# A helical minibinder against TsaE

An arginine stood out at this site on TsaE, a positive charge on a loop beside a run of acidic side chains. The target, from Pseudomonadota, was tRNA threonylcarbamoyladenosine biosynthesis protein TsaE, and the binder had 89 residues. Every structure and binding outcome here came from computation, and none was measured.

Target sequence: MNHADVFFQRYLPDEQATNELGAELAAVLLENKDEILSSGLNIRLCGDLGAGKTTLTRALLRALGFEGRVKSPTFTLLEPYSIDGFTLNHFDFYRFEDPEEFEDAGFRENFGPGRVCVTEWTQKAEPLVPGADLMISLLPKDDGREVQVSALTDHGVRIVRGLER

Starting binder: SEEELLEEAEEKLYETEEYLEEAIADYRELVELYRNAGGSSENNDARLRNLLQLMAYQAKRIPRLRAKIAELEEMIAERARREEEEEAQ

Predicted starting complex, target first:
Amino acid sequence: MNHADVFFQRYLPDEQATNELGAELAAVLLENKDEILSSGLNIRLCGDLGAGKTTLTRALLRALGFEGRVKSPTFTLLEPYSIDGFTLNHFDFYRFEDPEEFEDAGFRENFGPGRVCVTEWTQKAEPLVPGADLMISLLPKDDGREVQVSALTDHGVRIVRGLER
Amino acid sequence: SEEELLEEAEEKLYETEEYLEEAIADYRELVELYRNAGGSSENNDARLRNLLQLMAYQAKRIPRLRAKIAELEEMIAERARREEEEEAQ
């Protein structure tokens, strides 16, 4: 299937708009929980430093019901969150010097059934990191951000279609 | 240069050793906090497992960095020996 034309796009003028997108994404993930439990879901976040990647991840976690502190895993490499029967794993590979570090950390075991994996700076762990189902790009626009959510797999298509509704 | 690569490797080794020490300290602190709180939770267990993964990651990097440093030191020493021999001629 050709996924190139399956995407969702929105202007985010402020943090409230990011929080609203996070809540919409959370709802779609919950609607697709059975597929997440059976095969997992991999989300690649793209954007420069300060683009809002961690803000969006926090918004998603809040909407999924996590109430604790959410911070970028820049130094810890991975922050796991247990959410109503599945795990959200938030990765930041910024500090990787070599993709082999992915194997050194044993991170492959943190992907798969029951896991939503949200990765930042994913190219640092290529080609060892599993492929993404979704790519979320945050680019500056005016005083806010332009978000684009692109499907990369059939699973990703179902998520993007959910966001469009 | 080999000298620049050596300095980078030495700095990375120092940082890696510091991160390992910090992860060990964090692990010990979290274990004590959970013991005193009278139990565990799925998030607490996940955090402890993540710290073990981080410690293992850092521990695997240390011998690789030390080997790289030793290799670079040997290359620099070999070059210096050749230069000394050429100057003595």

The binder's first helix lay near that arginine, R95. Its second helix ran from the target strand at L78 to S82 across to the acidic helix bearing E101 and D104. Each trial was compared with the baseline, the best design up to that point.

## The acidic helix and neighbouring loops

Trial 1 made Y57F/K60L. Binder Y57 had packed on target L77, E101, D104 and A105 and hydrogen-bonded to E101, while K60 lay against D104. The variant was predicted to perform worse than the baseline, and no reliable binding mode emerged. Losing a hydroxyl and a positive charge beside acidic residues could explain this, though the two effects were not separable.

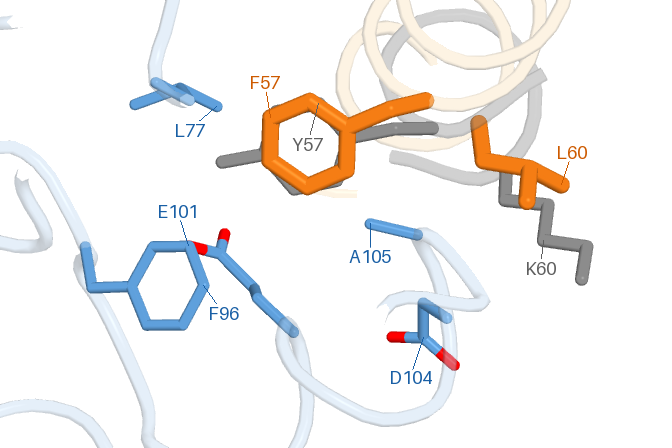
Y57F/K60L near target L77, E101, D104 and A105, with old side chains in gray, new ones in orange and target residues in blue. Here and below, any dashes link polar atoms that lie close in one sampled model; only those that persist from model to model count as bonds in the text.

Trial 2 made Y19A/E42I. Binder Y19 had rested on target F75, and E42 had hydrogen-bonded to S82. The modelled interface was plausibly less stable, and the binder's placement became uncertain. Alanine offered little surface to F75 and isoleucine had no polar side chain for S82, so either might have contributed.

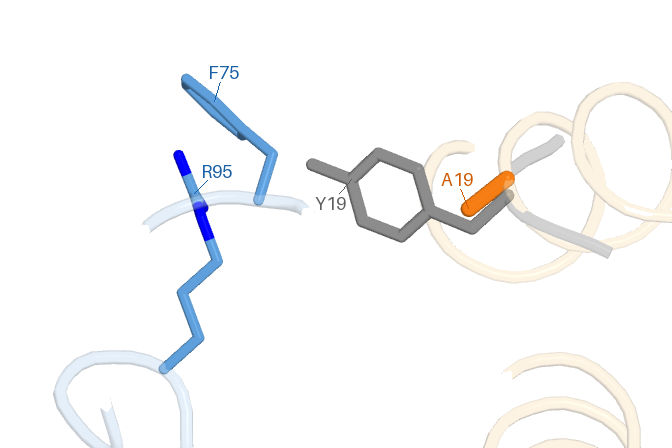
Y19A beside target F75 and R95.

## The strand and the interface margins

Trial 3 made N43D, where the binder's asparagine had packed on target S82 and hydrogen-bonded to its backbone. The binder was expected to be about as able to bind as before. Aspartate kept the backbone bond and also bonded to the serine side chain, probably filling the same role with the same reach. The baseline kept N43.

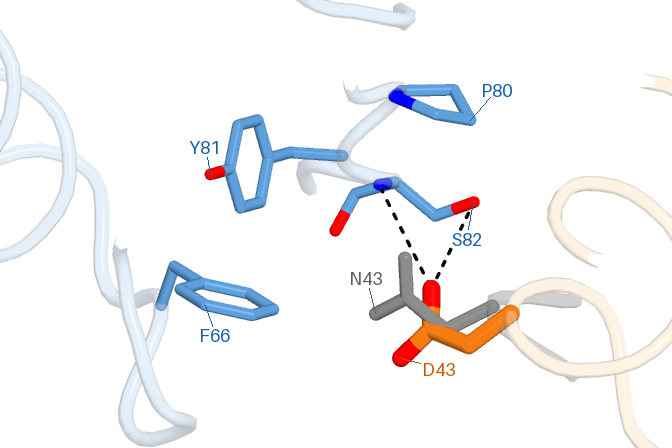
N43D with target F66, P80, Y81 and S82.

Trial 4 made E15Q/A46T. Binder E15 had formed a salt bridge with target R95, and A46 had packed on P80. Predicted performance fell below the baseline, with no dependable pose. Neutralizing the glutamate may have cost attraction, or the branched threonine may have crowded the proline.

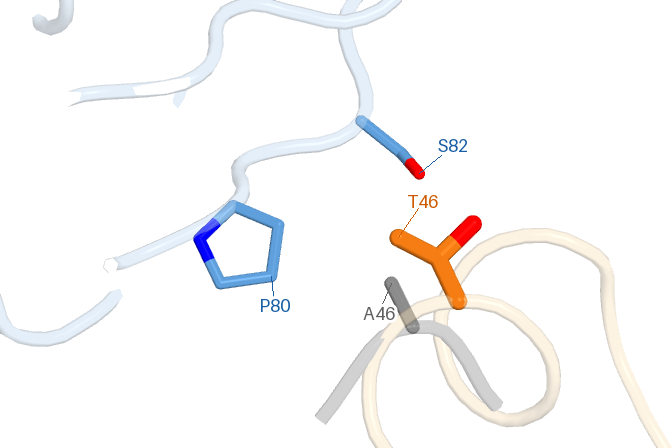
A46T beside target P80 and S82.

Trial 5 made R47K/R64M. Binder R47 had only grazed target E79 and P80, whereas R64 had a salt bridge with D104. The computed interface was plausibly less stable and could not be placed with confidence. Methionine's inability to pair with D104 seemed the likelier cause, but this trial could not establish it.

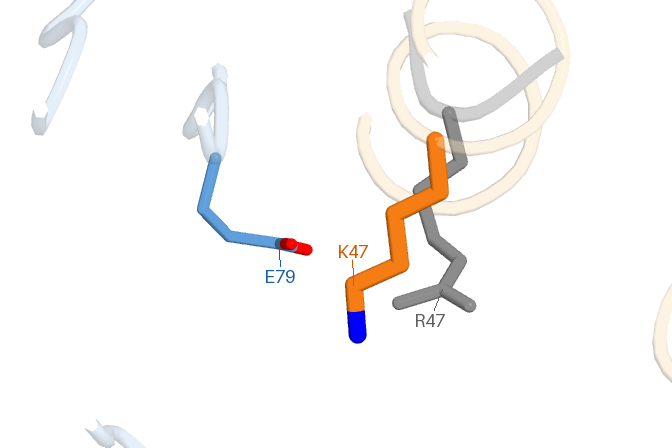
R47K near target E79.

Trial 6 made N43Q, again replacing the asparagine that contacted target S82. The variant was predicted to bind better, and it became the baseline. Q43 packed on target F66 and hydrogen-bonded to the backbone of both P80 and S82, while the binder's E42 backbone gained a bond to S82. The extra methylene probably gave the amide a reach that asparagine and aspartate lacked.

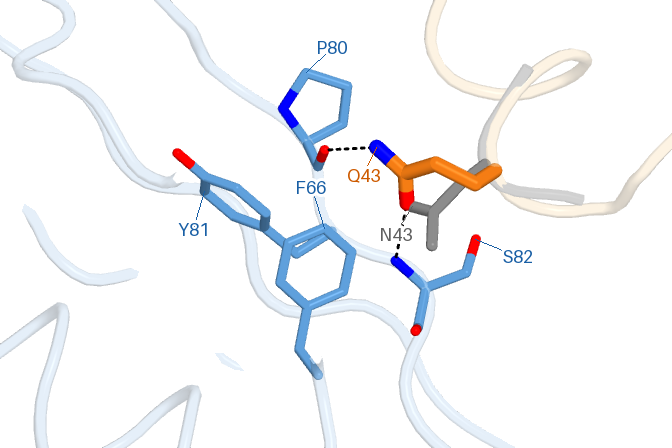
N43Q with target F66, P80, Y81 and S82.

## The centre of the interface

Trial 7 made Q53N. Binder Q53 had hydrogen-bonded to target N110 and the backbone of A105 and G106. The variant performed far worse than the baseline in the prediction, and no credible complex formed. Asparagine carries the same amide on a shorter stem, so it probably could not reach those partners.

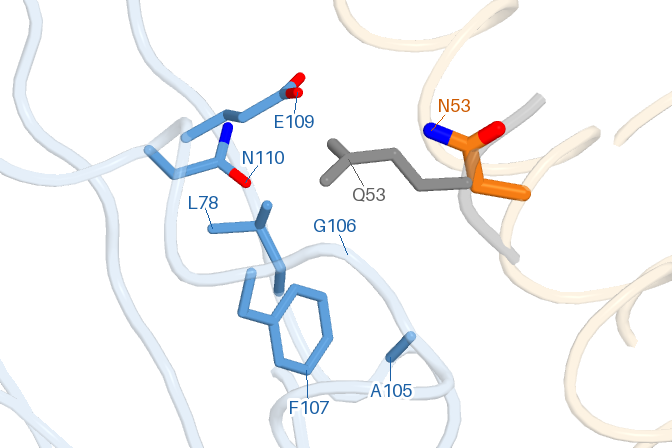
Q53N among target A105, G106, F107, E109 and N110.

Trial 8 made Y19Q/Y57W. Binder Y19 had packed on target F75, while Y57 lay against L77, F96, E101 and A105 and hydrogen-bonded to E101. The modelled interface was plausibly more stable, and both substitutions were carried forward.

Q19 hydrogen-bonded to target R95. W57 retained the tyrosine's contacts and extended its packing to R95, consistent with a broader ring that could still donate a hydrogen bond. Elsewhere in the binder, Q53 gained packing on F107 but lost its bond to A105, E15 lost its salt bridge to R95, and R61 came close to R95's like charge. The gain belonged to the pair, as neither substitution was tested alone.

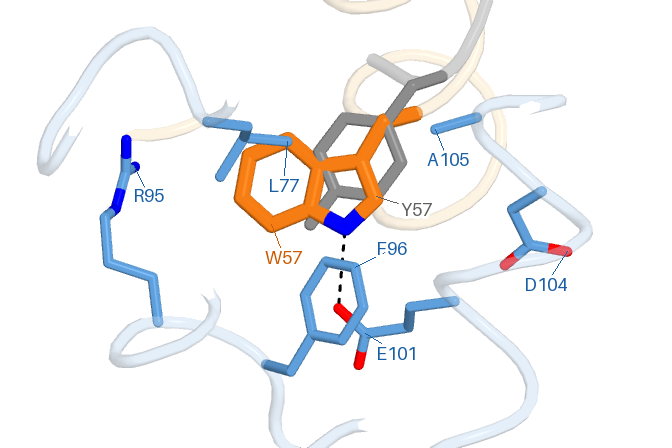
Y57W among target L77, R95, F96, E101 and A105.

## The flanks of the second helix

Trial 9 made R47K alone, at an arginine that now just brushed target P80. The binder was expected to bind about as well as the baseline, which kept R47. Lysine formed a salt bridge with target E79, but such a peripheral pair may gain little over contact with water.

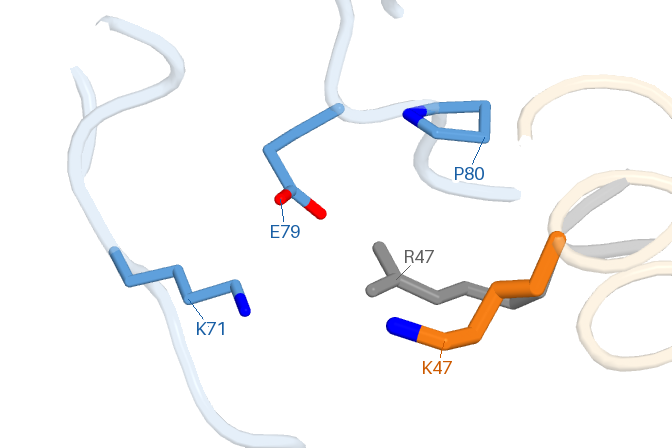
R47K near target K71, E79 and P80.

Trial 10 made K60E, where the binder's lysine had packed on target D104. Predicted performance was far below the baseline, and the pose was unresolved. Placing a carboxylate beside D104 probably introduced repulsion.

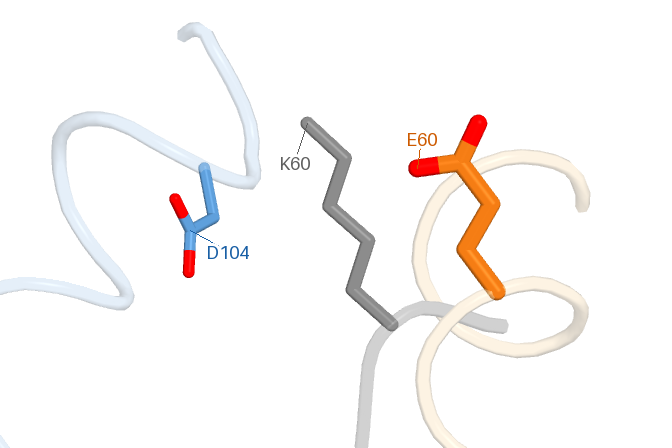
K60E beside target D104.

Trial 11 made L54V/K60W. Binder L54 had packed on target T76 and L77, and K60 on D104. The computed interface was plausibly much less stable, with no trustworthy arrangement of the chains. Valine is shorter and less suited to a helix, while tryptophan is bulky and uncharged. Either could have mattered, although every replacement of K60 had removed its positive charge and appeared in a poorer variant.

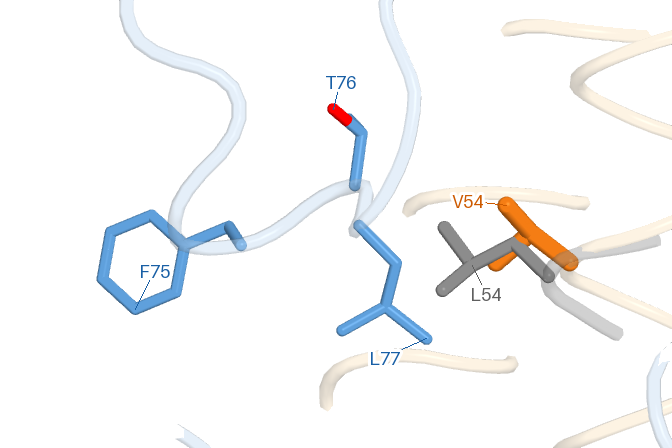
L54V beside target F75, T76 and L77.

## The strand face and the loop opposite

Trial 12 made N50L. Binder N50 had packed on target L78 and P80 and hydrogen-bonded to the L78 backbone. The binder was predicted to be less able to bind. Leucine kept only the packing on L78. Binder Q53 regained its bond to A105, but Q43 lost its contacts with F66, P80 and S82, suggesting that the added bulk pushed this end of the helix off the strand.

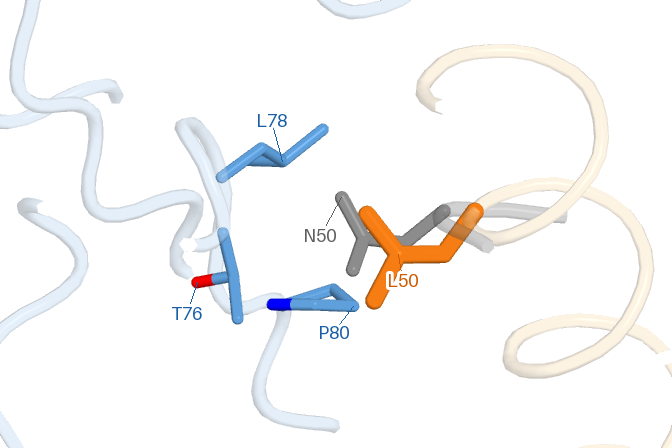
N50L with target T76, L78 and P80.

Trial 13 made Q53Y. The binder's glutamine had packed on target F107 and hydrogen-bonded to E109, N110 and the G106 backbone. The variant's predicted performance was far worse, and no convincing pose remained. With asparagine also disfavored, the position appeared to need both the length and the amide of glutamine.

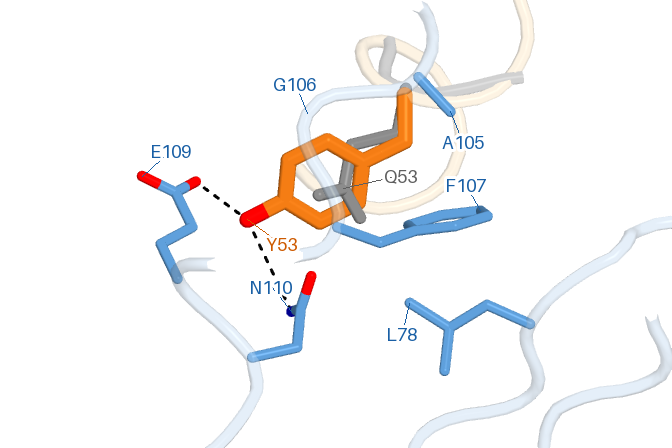
Q53Y among target G106, F107, E109 and N110.

## Around D104 and R95

Trial 14 made R47K/R64Q. Binder R47 had lightly touched target P80, and R64 had paired with D104. The modelled interface was plausibly far less stable, and the binder had no assured position. Since R47K alone had changed little on this baseline, the loss pointed to R64Q. As with methionine in trial 5, a neutral side chain could not supply the salt bridge.

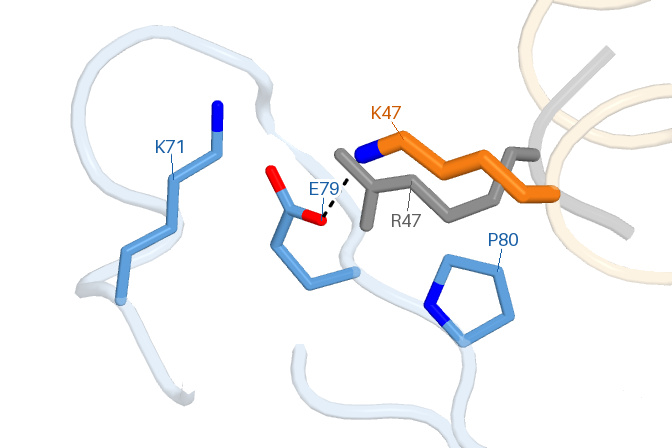
R47K near target K71, E79 and P80.

Trial 15 made Q19N/W57Y. Binder Q19 had hydrogen-bonded to target R95, while W57 packed on L77, R95, F96, E101 and A105 and bonded to E101. The variant was expected to be less able to bind.

N19 scarcely reached R95. Y57 kept the E101 bond and touched D104, but lost R95 and F96. The binder's E15 salt bridge and Q53 bond to A105 returned, and R61 packed on E101, clear of R95, but K12 lost its salt bridge with target E97. Reduced reach at either substituted position could have accounted for the decline.

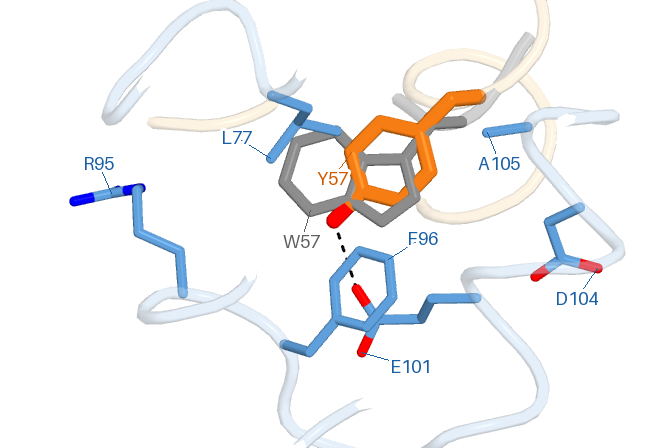
W57Y among target L77, R95, F96, E101, D104 and A105.

## The start of the second helix

Trial 16 made E42P/N50A. Binder E42 had by then only a marginal contact with target S82, and N50 packed on L78 and P80 with a hydrogen bond to the L78 backbone. The variant was predicted to outperform the baseline, and both substitutions were kept.

The P42 backbone hydrogen-bonded to S82, A50 still packed on L78 and P80, and binder Q53 regained its bond to A105. Proline may have steadied the start of the helix, and alanine may have let it sit close to the strand, though their contributions were not separated. The side-chain hydrogen bond at position 50 was dispensable in this pair, which supported crowding as the reason for leucine's result.

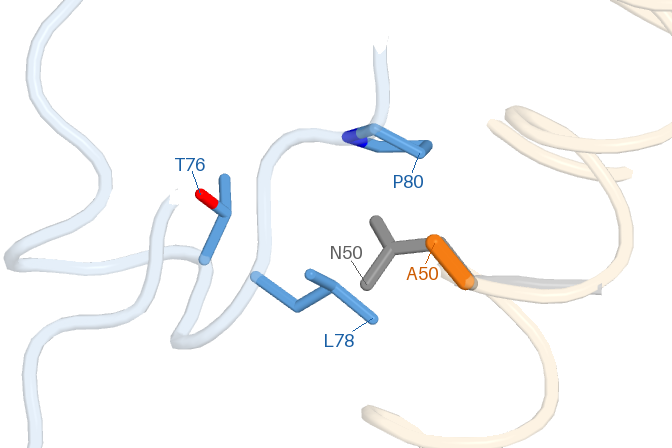
N50A with target T76, L78 and P80.

## The whole interface

The best design overall came from trial 16 and carried Y19Q/E42P/N43Q/N50A/Y57W. It was predicted to bind far better than the starting design, with a confidently modelled interface.

Final binder: SEEELLEEAEEKLYETEEQLEEAIADYRELVELYRNAGGSSPQNDARLRALLQLMAWQAKRIPRLRAKIAELEEMIAERARREEEEEAQ

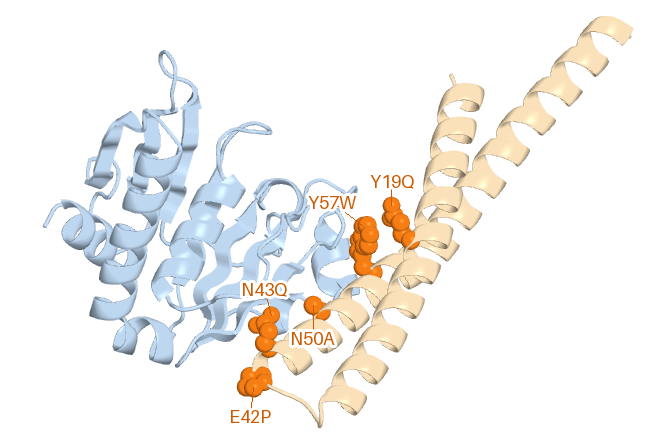
The final complex, with the target in pale blue, the binder in pale orange and side chains that differ from the start as orange spheres.

The predictions favored a close fit along the target strand. Binder Q43 supplied an amide long enough to reach the backbone of P80 and S82, while alanines at 46 and 50 lay against P80 and L78. Proline suited position 42 alongside A50, and leucine at 50 was disfavored.

At the centre, they favored glutamine at binder position 53, reaching the target from A105 to N110, over a shorter amide or an aromatic ring. L54 covered target T76 and L77. W57, with its broad ring and hydrogen bond to E101, was favored together with Q19, which bonded to R95.

Toward the acidic patch, they favored positive charge. Binder K12 and R61 paired with target E97, K60 lay against D104, and R64 bridged to E100 and D104. An acid at 60 and a neutral residue at 64 were the clearest charge changes to avoid, whereas a peripheral salt bridge from position 47 brought no predicted advantage.